Side-chain edits in a minibinder against holo-[acyl-carrier-protein] synthase

The target is holo-[acyl-carrier-protein] synthase from Actinomycetota: MNIRTGIDAVDLPRFRLALQRTPQMSRRLFTDDEVQSVAGRPESLAARFCVKEATMKLLGVGLGAVRFQEIETLRLASGAPVLRLSGTAARLARDCGCVEFALSLTHTKLLAIAHVVALIEG

The starting design is a 63-residue minibinder: QIGEDEELDEEQAQLGAEYLEERYGDFLEFLEEEFAEDGFTPQVKANFVQNIDPDFLDWLREQ

A model of the two together, with the target as the first chain:
Amino acid sequence: MNIRTGIDAVDLPRFRLALQRTPQMSRRLFTDDEVQSVAGRPESLAARFCVKEATMKLLGVGLGAVRFQEIETLRLASGAPVLRLSGTAARLARDCGCVEFALSLTHTKLLAIAHVVALIEG
Amino acid sequence: QIGEDEELDEEQAQLGAEYLEERYGDFLEFLEEEFAEDGFTPQVKANFVQNIDPDFLDWLREQ
């Protein structure tokens, strides 16, 4: 059993402003389910952007290897975040031997951060 | 053929960088700071746009 991790952080005021200046970017980075789950709040979307980046780092792939919408952060009924992978992201995770994911994300007025951990079988 | 290797050559990377600037230029300033440590080269820009824009590879094929 091995562990892999990824972490990412973004400047929240800059992310908010950039998203406001490029309104179509939200629909390129996030699924409708993701946007709905946080009612479009920029700080929550910034944290989800961090999850996508952290997950790509965990999988050991660079930009272009998977689509951002294939790495989703959704909410359980309890309100806890859960990672949902699809498409190429899901295939890469299976190829890596990922059997379980845990994630945590938070933000301040200035910073959004996400940490993703995977348990690797084999 | 672009998706076969999932890597872009130098010419394709330059086209991807131009695509990103033309269609997402206002977001580009944020991206340059977020990826500054790794260098925001044409290759990185093209990888990002391939990642987020489902129409990019079809557009690239027509270039």
């Amino acid at each position: 059993m091995n562990i892999r991790t990824g972490i990412d952080a973004v400047d929240l005021p800059r992310f908010r402003l950039a998203l406001q200046r490029t309104p179509q970017m939200s629909r390129r980075l996030f699924t409708d389910d993701e946007v709905q789950s946080v009612a479009g709040r920029p700080e929550s979307l910034a944290a989800r952007f961090c999850v996508k980046e952290a997950t790509m780092k965990l999988l050991g792939v660079g930009l272009g290897a998977v689509r951002f919408q294939e790495i989703e952060t959704l909410r359980l009924a309890s309100g806890a975040p859960v990672l949902r992978l699809s498409g190429t992201a899901a295939r890469l995770a299976r190829d890596c031997g990922c059997v379980e994911f845990a994630l945590s994300l938070t933000h301040t007025k200035l910073l959004a951060i996400a940490h993703v951990v995977a348990l690797i079988e084999g | 053929q672009i998706g076969e290797d999932e890597e872009l050559d130098e010419e394709q990377a330059q086209l991807g960088a131009e695509y990103l600037e033309e269609r997402y230029g206002d977001f580009l300033e944020f991206l340059e700071e977020e990826f500054a440590e790794d260098g925001f080269t044409p290759q990185v820009k093209a990888n990002f746009v391939q990642n987020i824009d489902p129409d990019f590879l079809d557009w690239l094929r027509e270039q």

The site combines nonpolar target residues, including Phe15, Ala18, Leu19, Met25 and Phe49, with charged ones such as Arg14, Arg21, Arg28 and Glu53. Binder helix 1 covers much of this surface, while helix 2 meets the target loop from Leu63 to Arg67. None of these binders has been made or assayed; all structures and outcomes are computed. Each variant is compared with the parent, the best design up to that point.

(1) F27T replaces a helix 1 ring that rests against target Ala18, Leu19, Thr22 and Met25. In this binder, the edit is predicted to impair binding severely. No reliable bound arrangement emerges, probably because threonine is too small to cover this nonpolar patch.

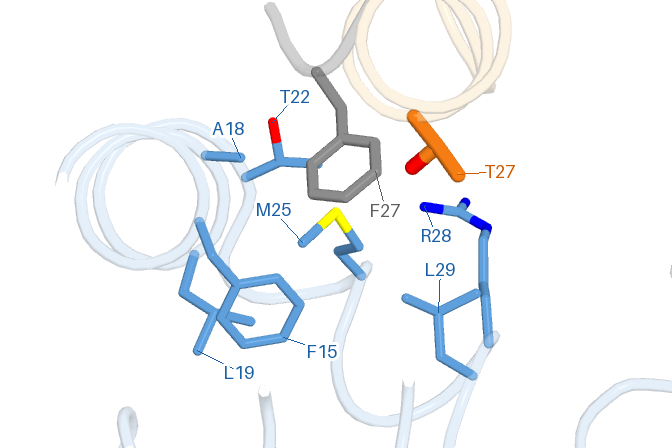
F27T beside target Ala18, Leu19, Thr22 and Met25, with the old side chain gray, the new one orange and target residues blue. Only one of the repeated predictions is pictured each time, with dashes for its possible hydrogen bonds; only those that persist from model to model count as bonds in the text.

(2) V44T alters a helix 2 valine that only grazes target Leu63. The variant is modelled as roughly equivalent to the parent and is not kept. Binder Thr44 now lies against target Leu63, and binder Phe48 reaches target Leu29. Threonine's resemblance to valine in shape may explain the tolerance.

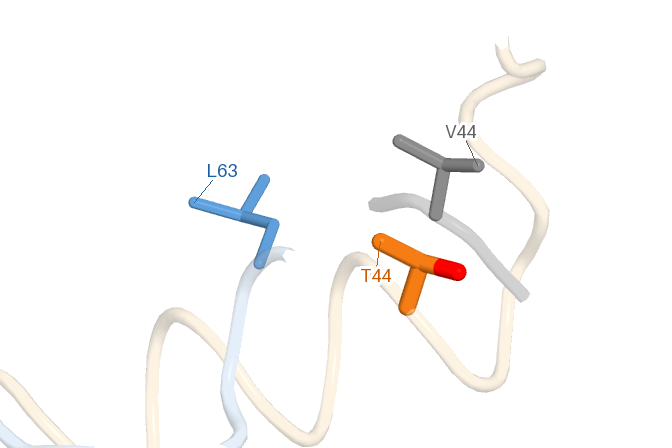
V44T beside target Leu63.

(3) Y24Q+E34W+D53W+P54F changes three partners of target Arg28: binder Tyr24 hydrogen-bonds to it, Asp53 forms a salt bridge and Pro54 leans on it. Tyr24 also contacts target Gln24 and Met25, while binder Glu34 skims target Ala9 and Val10. With these edits, the complex is expected to be much less stable. The binder cannot be placed reliably; disruption around target Arg28 is a plausible cause, although no edit is isolated.

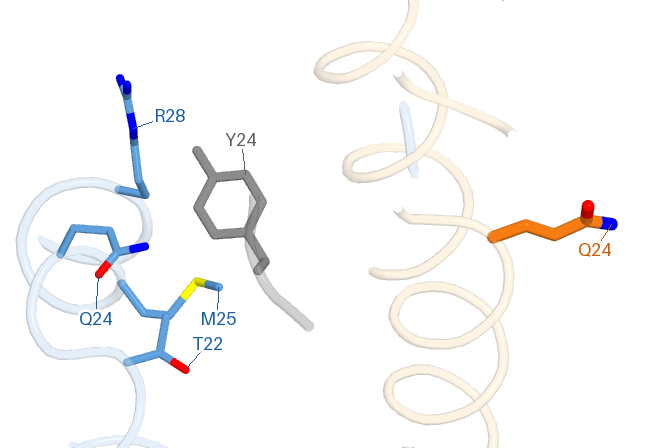
Y24Q, overlaid on the parent's pose, with target Thr22, Gln24, Met25 and Arg28.

(4) E22D shortens a helix 1 side chain that has no lasting target contact. Predicted binding is about level with the parent, which stays. Binder Asp22 is similarly uninvolved and keeps the charge, so the target presumably sees little difference.

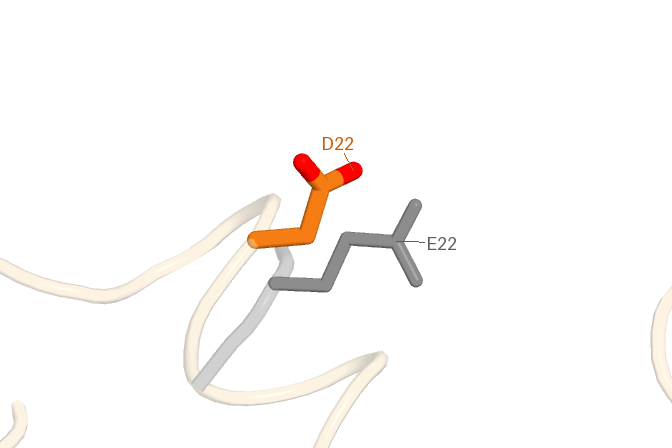
E22D, with no target residue near enough to draw.

(5) Q50R replaces a helix 2 glutamine that brushes target Gly64 and Arg67. It leaves the binder's modelled hold about as it was and is not adopted. Binder Phe48 gains contact with target Leu29, but the arginine only skims target Arg67, suggesting a peripheral position.

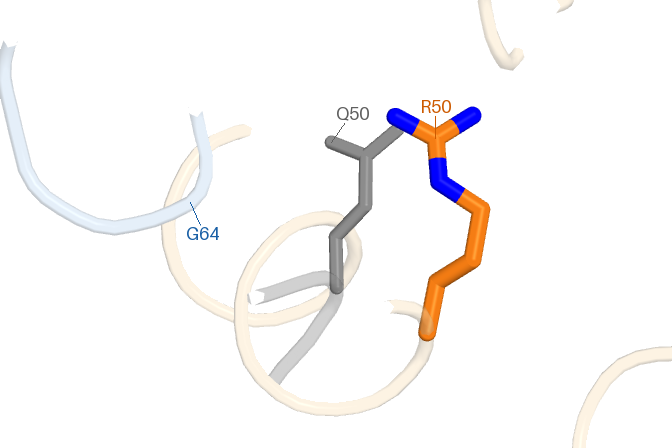
Q50R beside target Gly64.

(6) F30K exchanges a helix 1 ring seated among target Val10, Arg14, Phe15, Ala18 and Phe49. With this edit applied, predicted binding is greatly reduced. No dependable complex results, likely because lysine brings a charge into a largely nonpolar pocket next to an arginine.

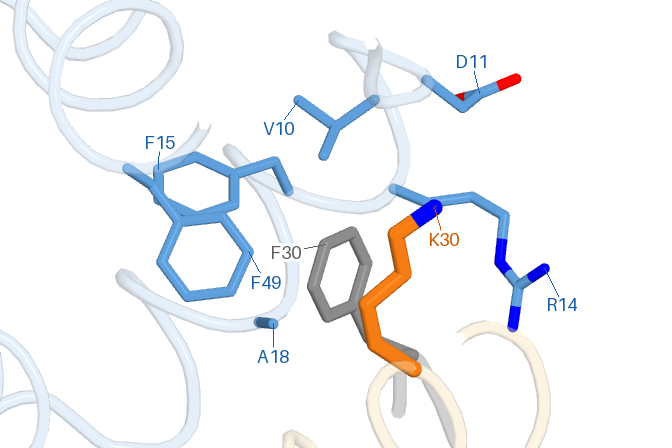
F30K among target Val10, Arg14, Phe15, Ala18 and Phe49.

(7) N51L replaces a helix 2 asparagine that hydrogen-bonds to the backbone of target Val66 and Phe68 and lies against Arg67 and Phe68. Introducing it impairs computed binding. Leucine contacts target Gly64 through Arg67, with a backbone hydrogen bond to Arg67, but this apparently cannot make up for the bonds formed by the amide side chain.

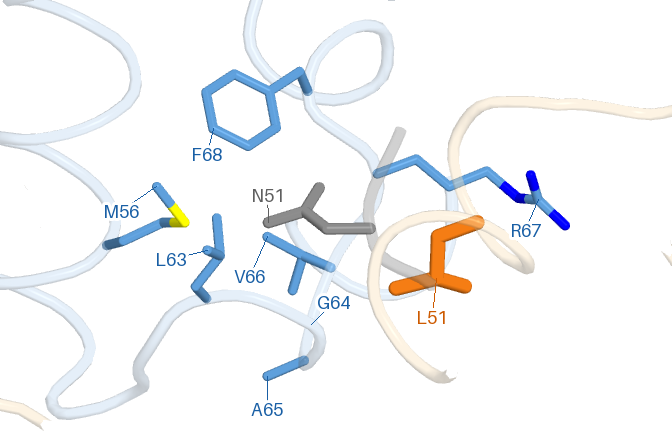
N51L alongside target Leu63 through Phe68.

(8) N47S+Q50H+N51E+D53Y alters helix 2 and the following loop. In the parent, Asn47 contacts target Leu63 and Gly64, Gln50 is marginal, Asn51 bonds to the target backbone and Asp53 pairs with target Arg28. The variant is predicted to be a far weaker binder. Its placement is uncertain; losing both the Asn51 amide and the salt bridge may contribute, but the effects cannot be separated.

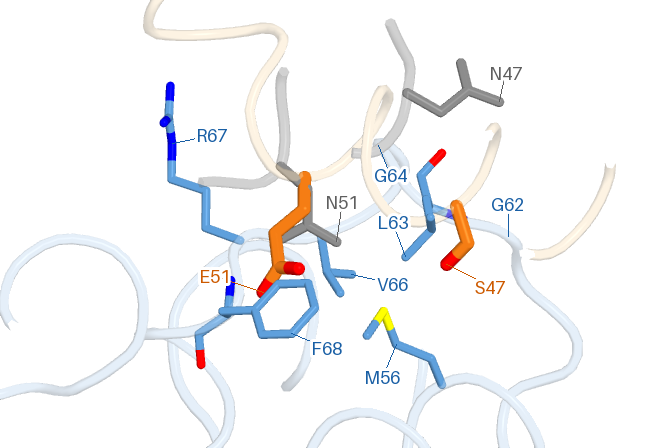
N51E and N47S, overlaid on the parent's pose, with target Leu63, Gly64, Val66, Arg67 and Phe68.

(9) F35N removes a helix 1 ring lying against target Glu53 and Leu63. If the binder acquires it, the complex is expected to be less stable. Asparagine scarcely reaches target Leu63. Among other shifts, binder Phe48 loses that leucine too, and binder Arg23 and Tyr24 lose hydrogen bonds, so the ring probably helps seat both helices.

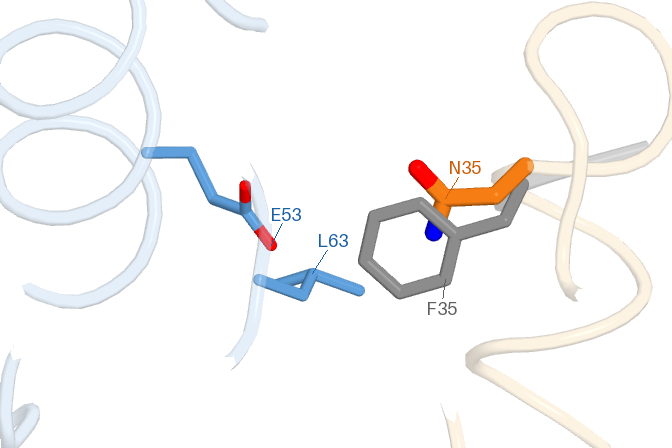
F35N beside target Glu53 and Leu63.

(10) I52E changes a helix 2 isoleucine nestled against target Met25, Arg28 and Phe68. Predicted binding falls below that of the parent. No trustworthy pose is found, and a carboxylate likely suits the methionine and phenylalanine poorly despite the nearby arginine.

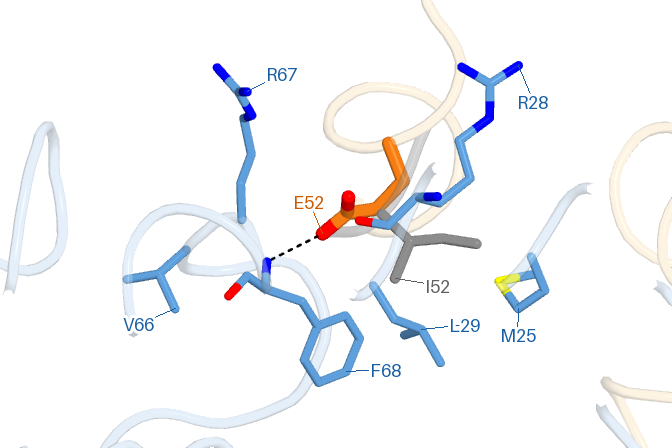
I52E near target Met25, Arg28 and Phe68.

(11) F30Y+T41S+N51L+P54D edits the binder's pocket-filling Phe30, its loop residue Thr41, which lacks steady contacts, its backbone-binding Asn51 and its Pro54, which rests on target Arg28. With all four applied, modelled binding is reduced. Binder Tyr30 lacks the contact with target Val10, Leu51 again forfeits the amide's bonds, and Asp54 hardly meets the target. N51L is unfavorable alone and could suffice to explain the result.

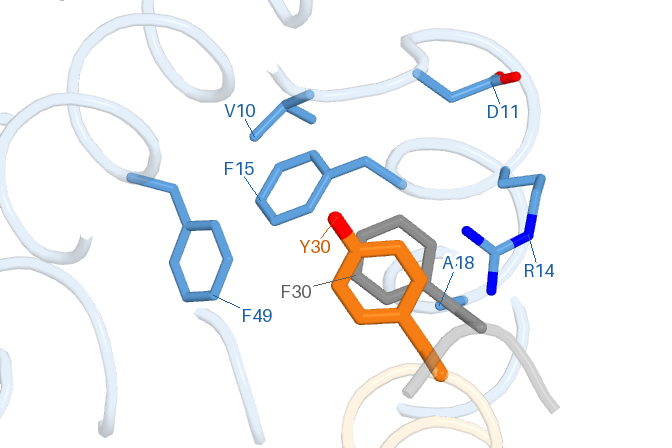
F30Y among target Val10, Arg14, Phe15, Ala18 and Phe49.

(12) F35Y adds a hydroxyl to the ring that contacts target Glu53 and Leu63. In this binder, it is predicted to improve binding greatly, and the variant becomes the parent. Tyrosine keeps both contacts and hydrogen-bonds to target Glu53, although binder Glu33 loses its salt bridge to target Arg14. Given the asparagine result, the benefit likely comes from a hydrogen-bond donor carried on a ring that preserves reach and packing.

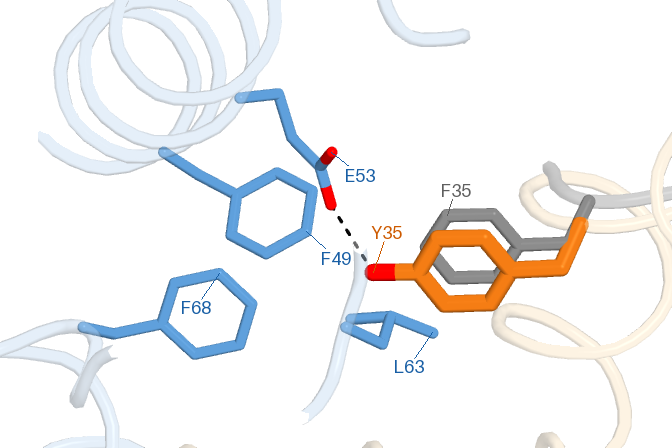
F35Y with target Phe49, Glu53, Leu63 and Phe68.

(13) Q50R is applied to the new parent, where the glutamine rests against target Gly64. It leaves the predicted hold essentially unchanged, and the parent stays. Arginine makes only glancing contact with target Gly64 and Arg67. Binder Glu33 regains its bridge to target Arg14 but also nears the like charge of target Asp11, changes that may offset each other.

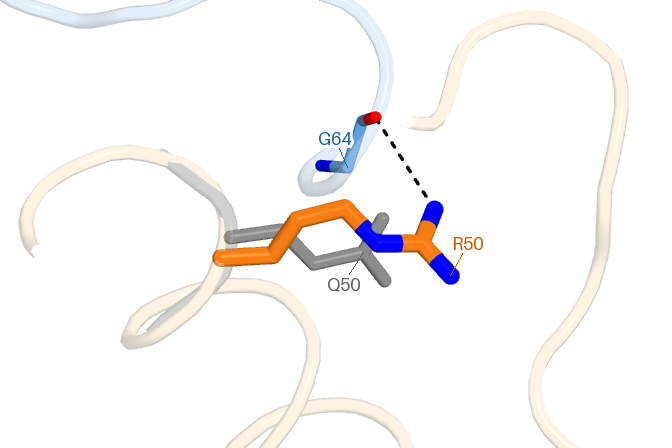
Q50R near target Gly64.

(14) E34R+F40L+V44T+Q50R spans both helices and the connecting loop. Binder Glu34 touches target Phe49 and sits near the like charges of target Asp8 and Glu53. Binder Phe40 has no persistent contact, Val44 grazes target Leu63 and Gln50 meets target Gly64. The variant is a stronger predicted binder and becomes the parent. Its Arg34 forms salt bridges with both target acids and hydrogen-bonds to the backbone of target Ala9, while its Leu40 and Thr44 settle against target Leu63 and Arg50 stays marginal. Charge reversal is a plausible explanation, since V44T and Q50R each change little alone, but it cannot be separated from F40L or a joint effect.

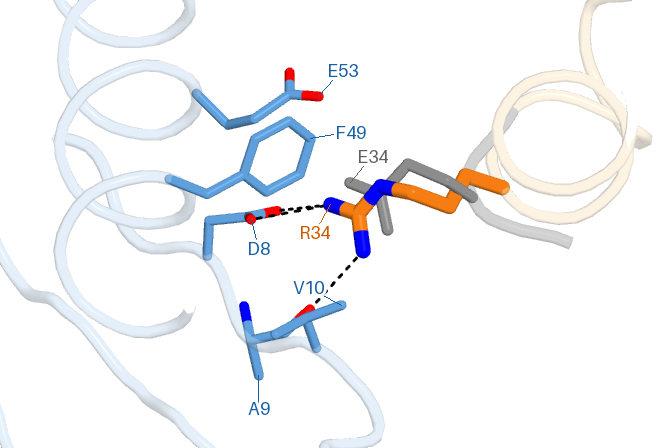
E34R with target Asp8, Ala9, Phe49 and Glu53.

(15) F27G removes the side chain that now covers target Ala18, Leu19, Thr22, Met25 and Leu29. The resulting complex is expected to be less stable. Glycine scarcely contacts target Thr22 and Met25, and the binder shifts position. As with threonine, lost nonpolar bulk is the likely cause.

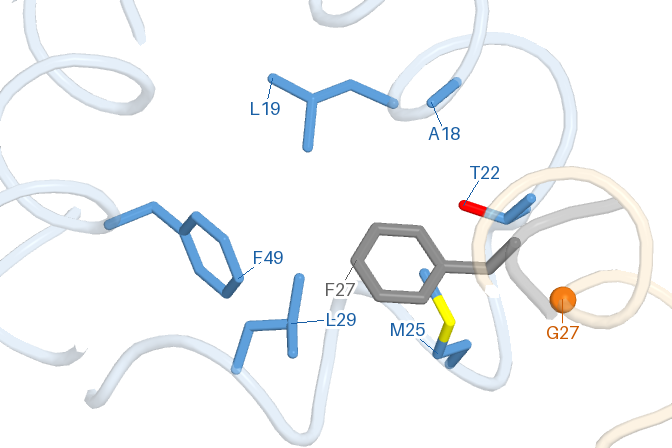
F27G beside target Ala18, Leu19, Thr22, Met25 and Leu29.

(16) R23H+F30Y+E33H+D53T changes binder Arg23, which has a backbone hydrogen bond to target Gln24, and Phe30 in its pocket. It also replaces binder Glu33, paired with target Arg14, and Asp53, now only brushing target Arg28. Computed binding falls far below the parent's. No credible pose remains; altering two neighbors of target Arg14 together may be responsible.

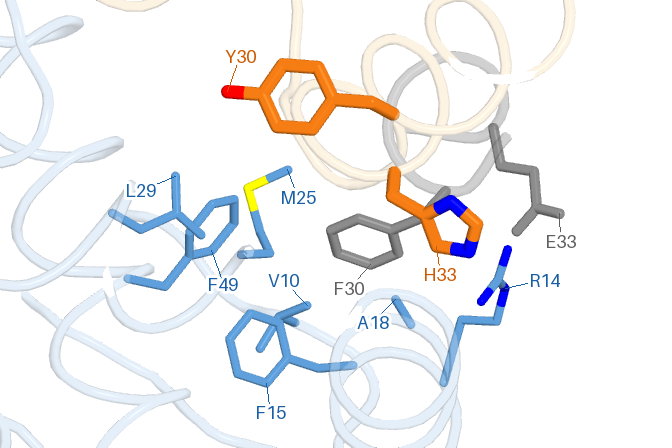
F30Y and E33H, overlaid on the parent's pose, with target Val10, Arg14, Phe15 and Phe49.

(17) R23E reverses the charge of the helix 1 residue whose backbone bonds to target Gln24. The modelled hold stays much as it was, and the edit is not retained. The bond persists, presumably because it does not depend on the side chain.

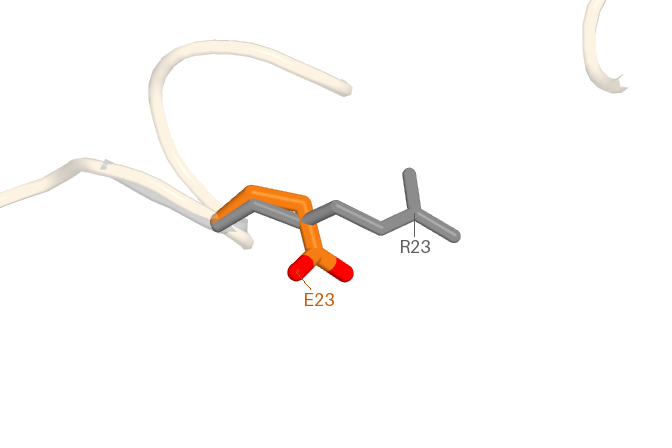
R23E, with no target residue close enough to show.

(18) R23H+D26N+F30Y+N51L revisits binder Arg23 by target Gln24, Phe30 in the pocket and Asn51 on the target loop, and changes binder Asp26, which lies against target Arg21. With these edits applied, predicted binding is reduced. Binder His23 keeps the backbone bond, and Asn26 adds a bond to the backbone of target Arg21. However, binder Tyr30 misses target Val10, and Leu51 gives up the bonds to target Gly64 and Val66, losses that probably outweigh the gain.

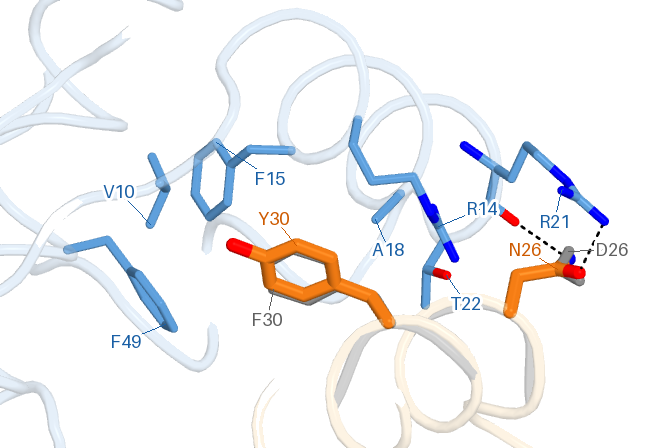
F30Y and D26N with target Val10, Arg14, Phe15, Arg21 and Phe49.

The best design is variant 14, which carries E34R+F35Y+F40L+V44T+Q50R and is predicted to bind far better than the starting design: QIGEDEELDEEQAQLGAEYLEERYGDFLEFLEERYAEDGLTPQTKANFVRNIDPDFLDWLREQ

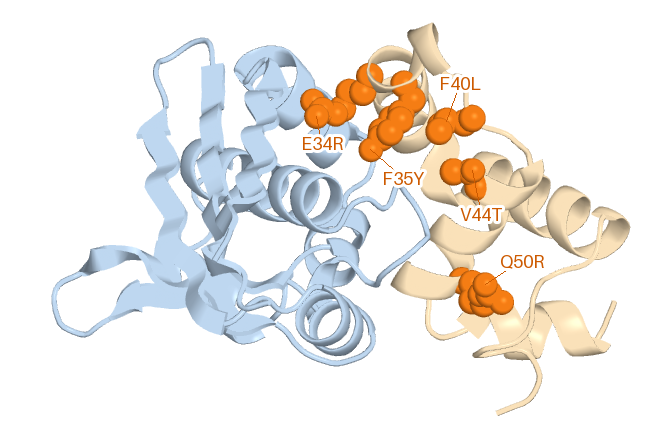
The final complex, with the target pale blue, the binder pale orange and side chains that differ from the start as orange spheres.

The predictions favor a binder with a nonpolar core of contacts: Phe27 and Phe30 on the target's helical surface, and Ile52 against target Met25 and Arg28. Around that core they favor closely matched polar groups, with binder Tyr35 bonding to target Glu53 and binder Asn51 to the target loop backbone. Binder Arg34, facing target Asp8 and Glu53, and Leu40 and Thr44, facing target Leu63, are supported only as a group. Binder positions 22, 23 and 50 tolerate the single edits tried. The changes to avoid in the binder are small residues at 27 or 35, lysine at 30, glutamate at 52 and leucine at 51. Tyrosine at 30 appears only in unfavorable combinations, so its own effect is unresolved.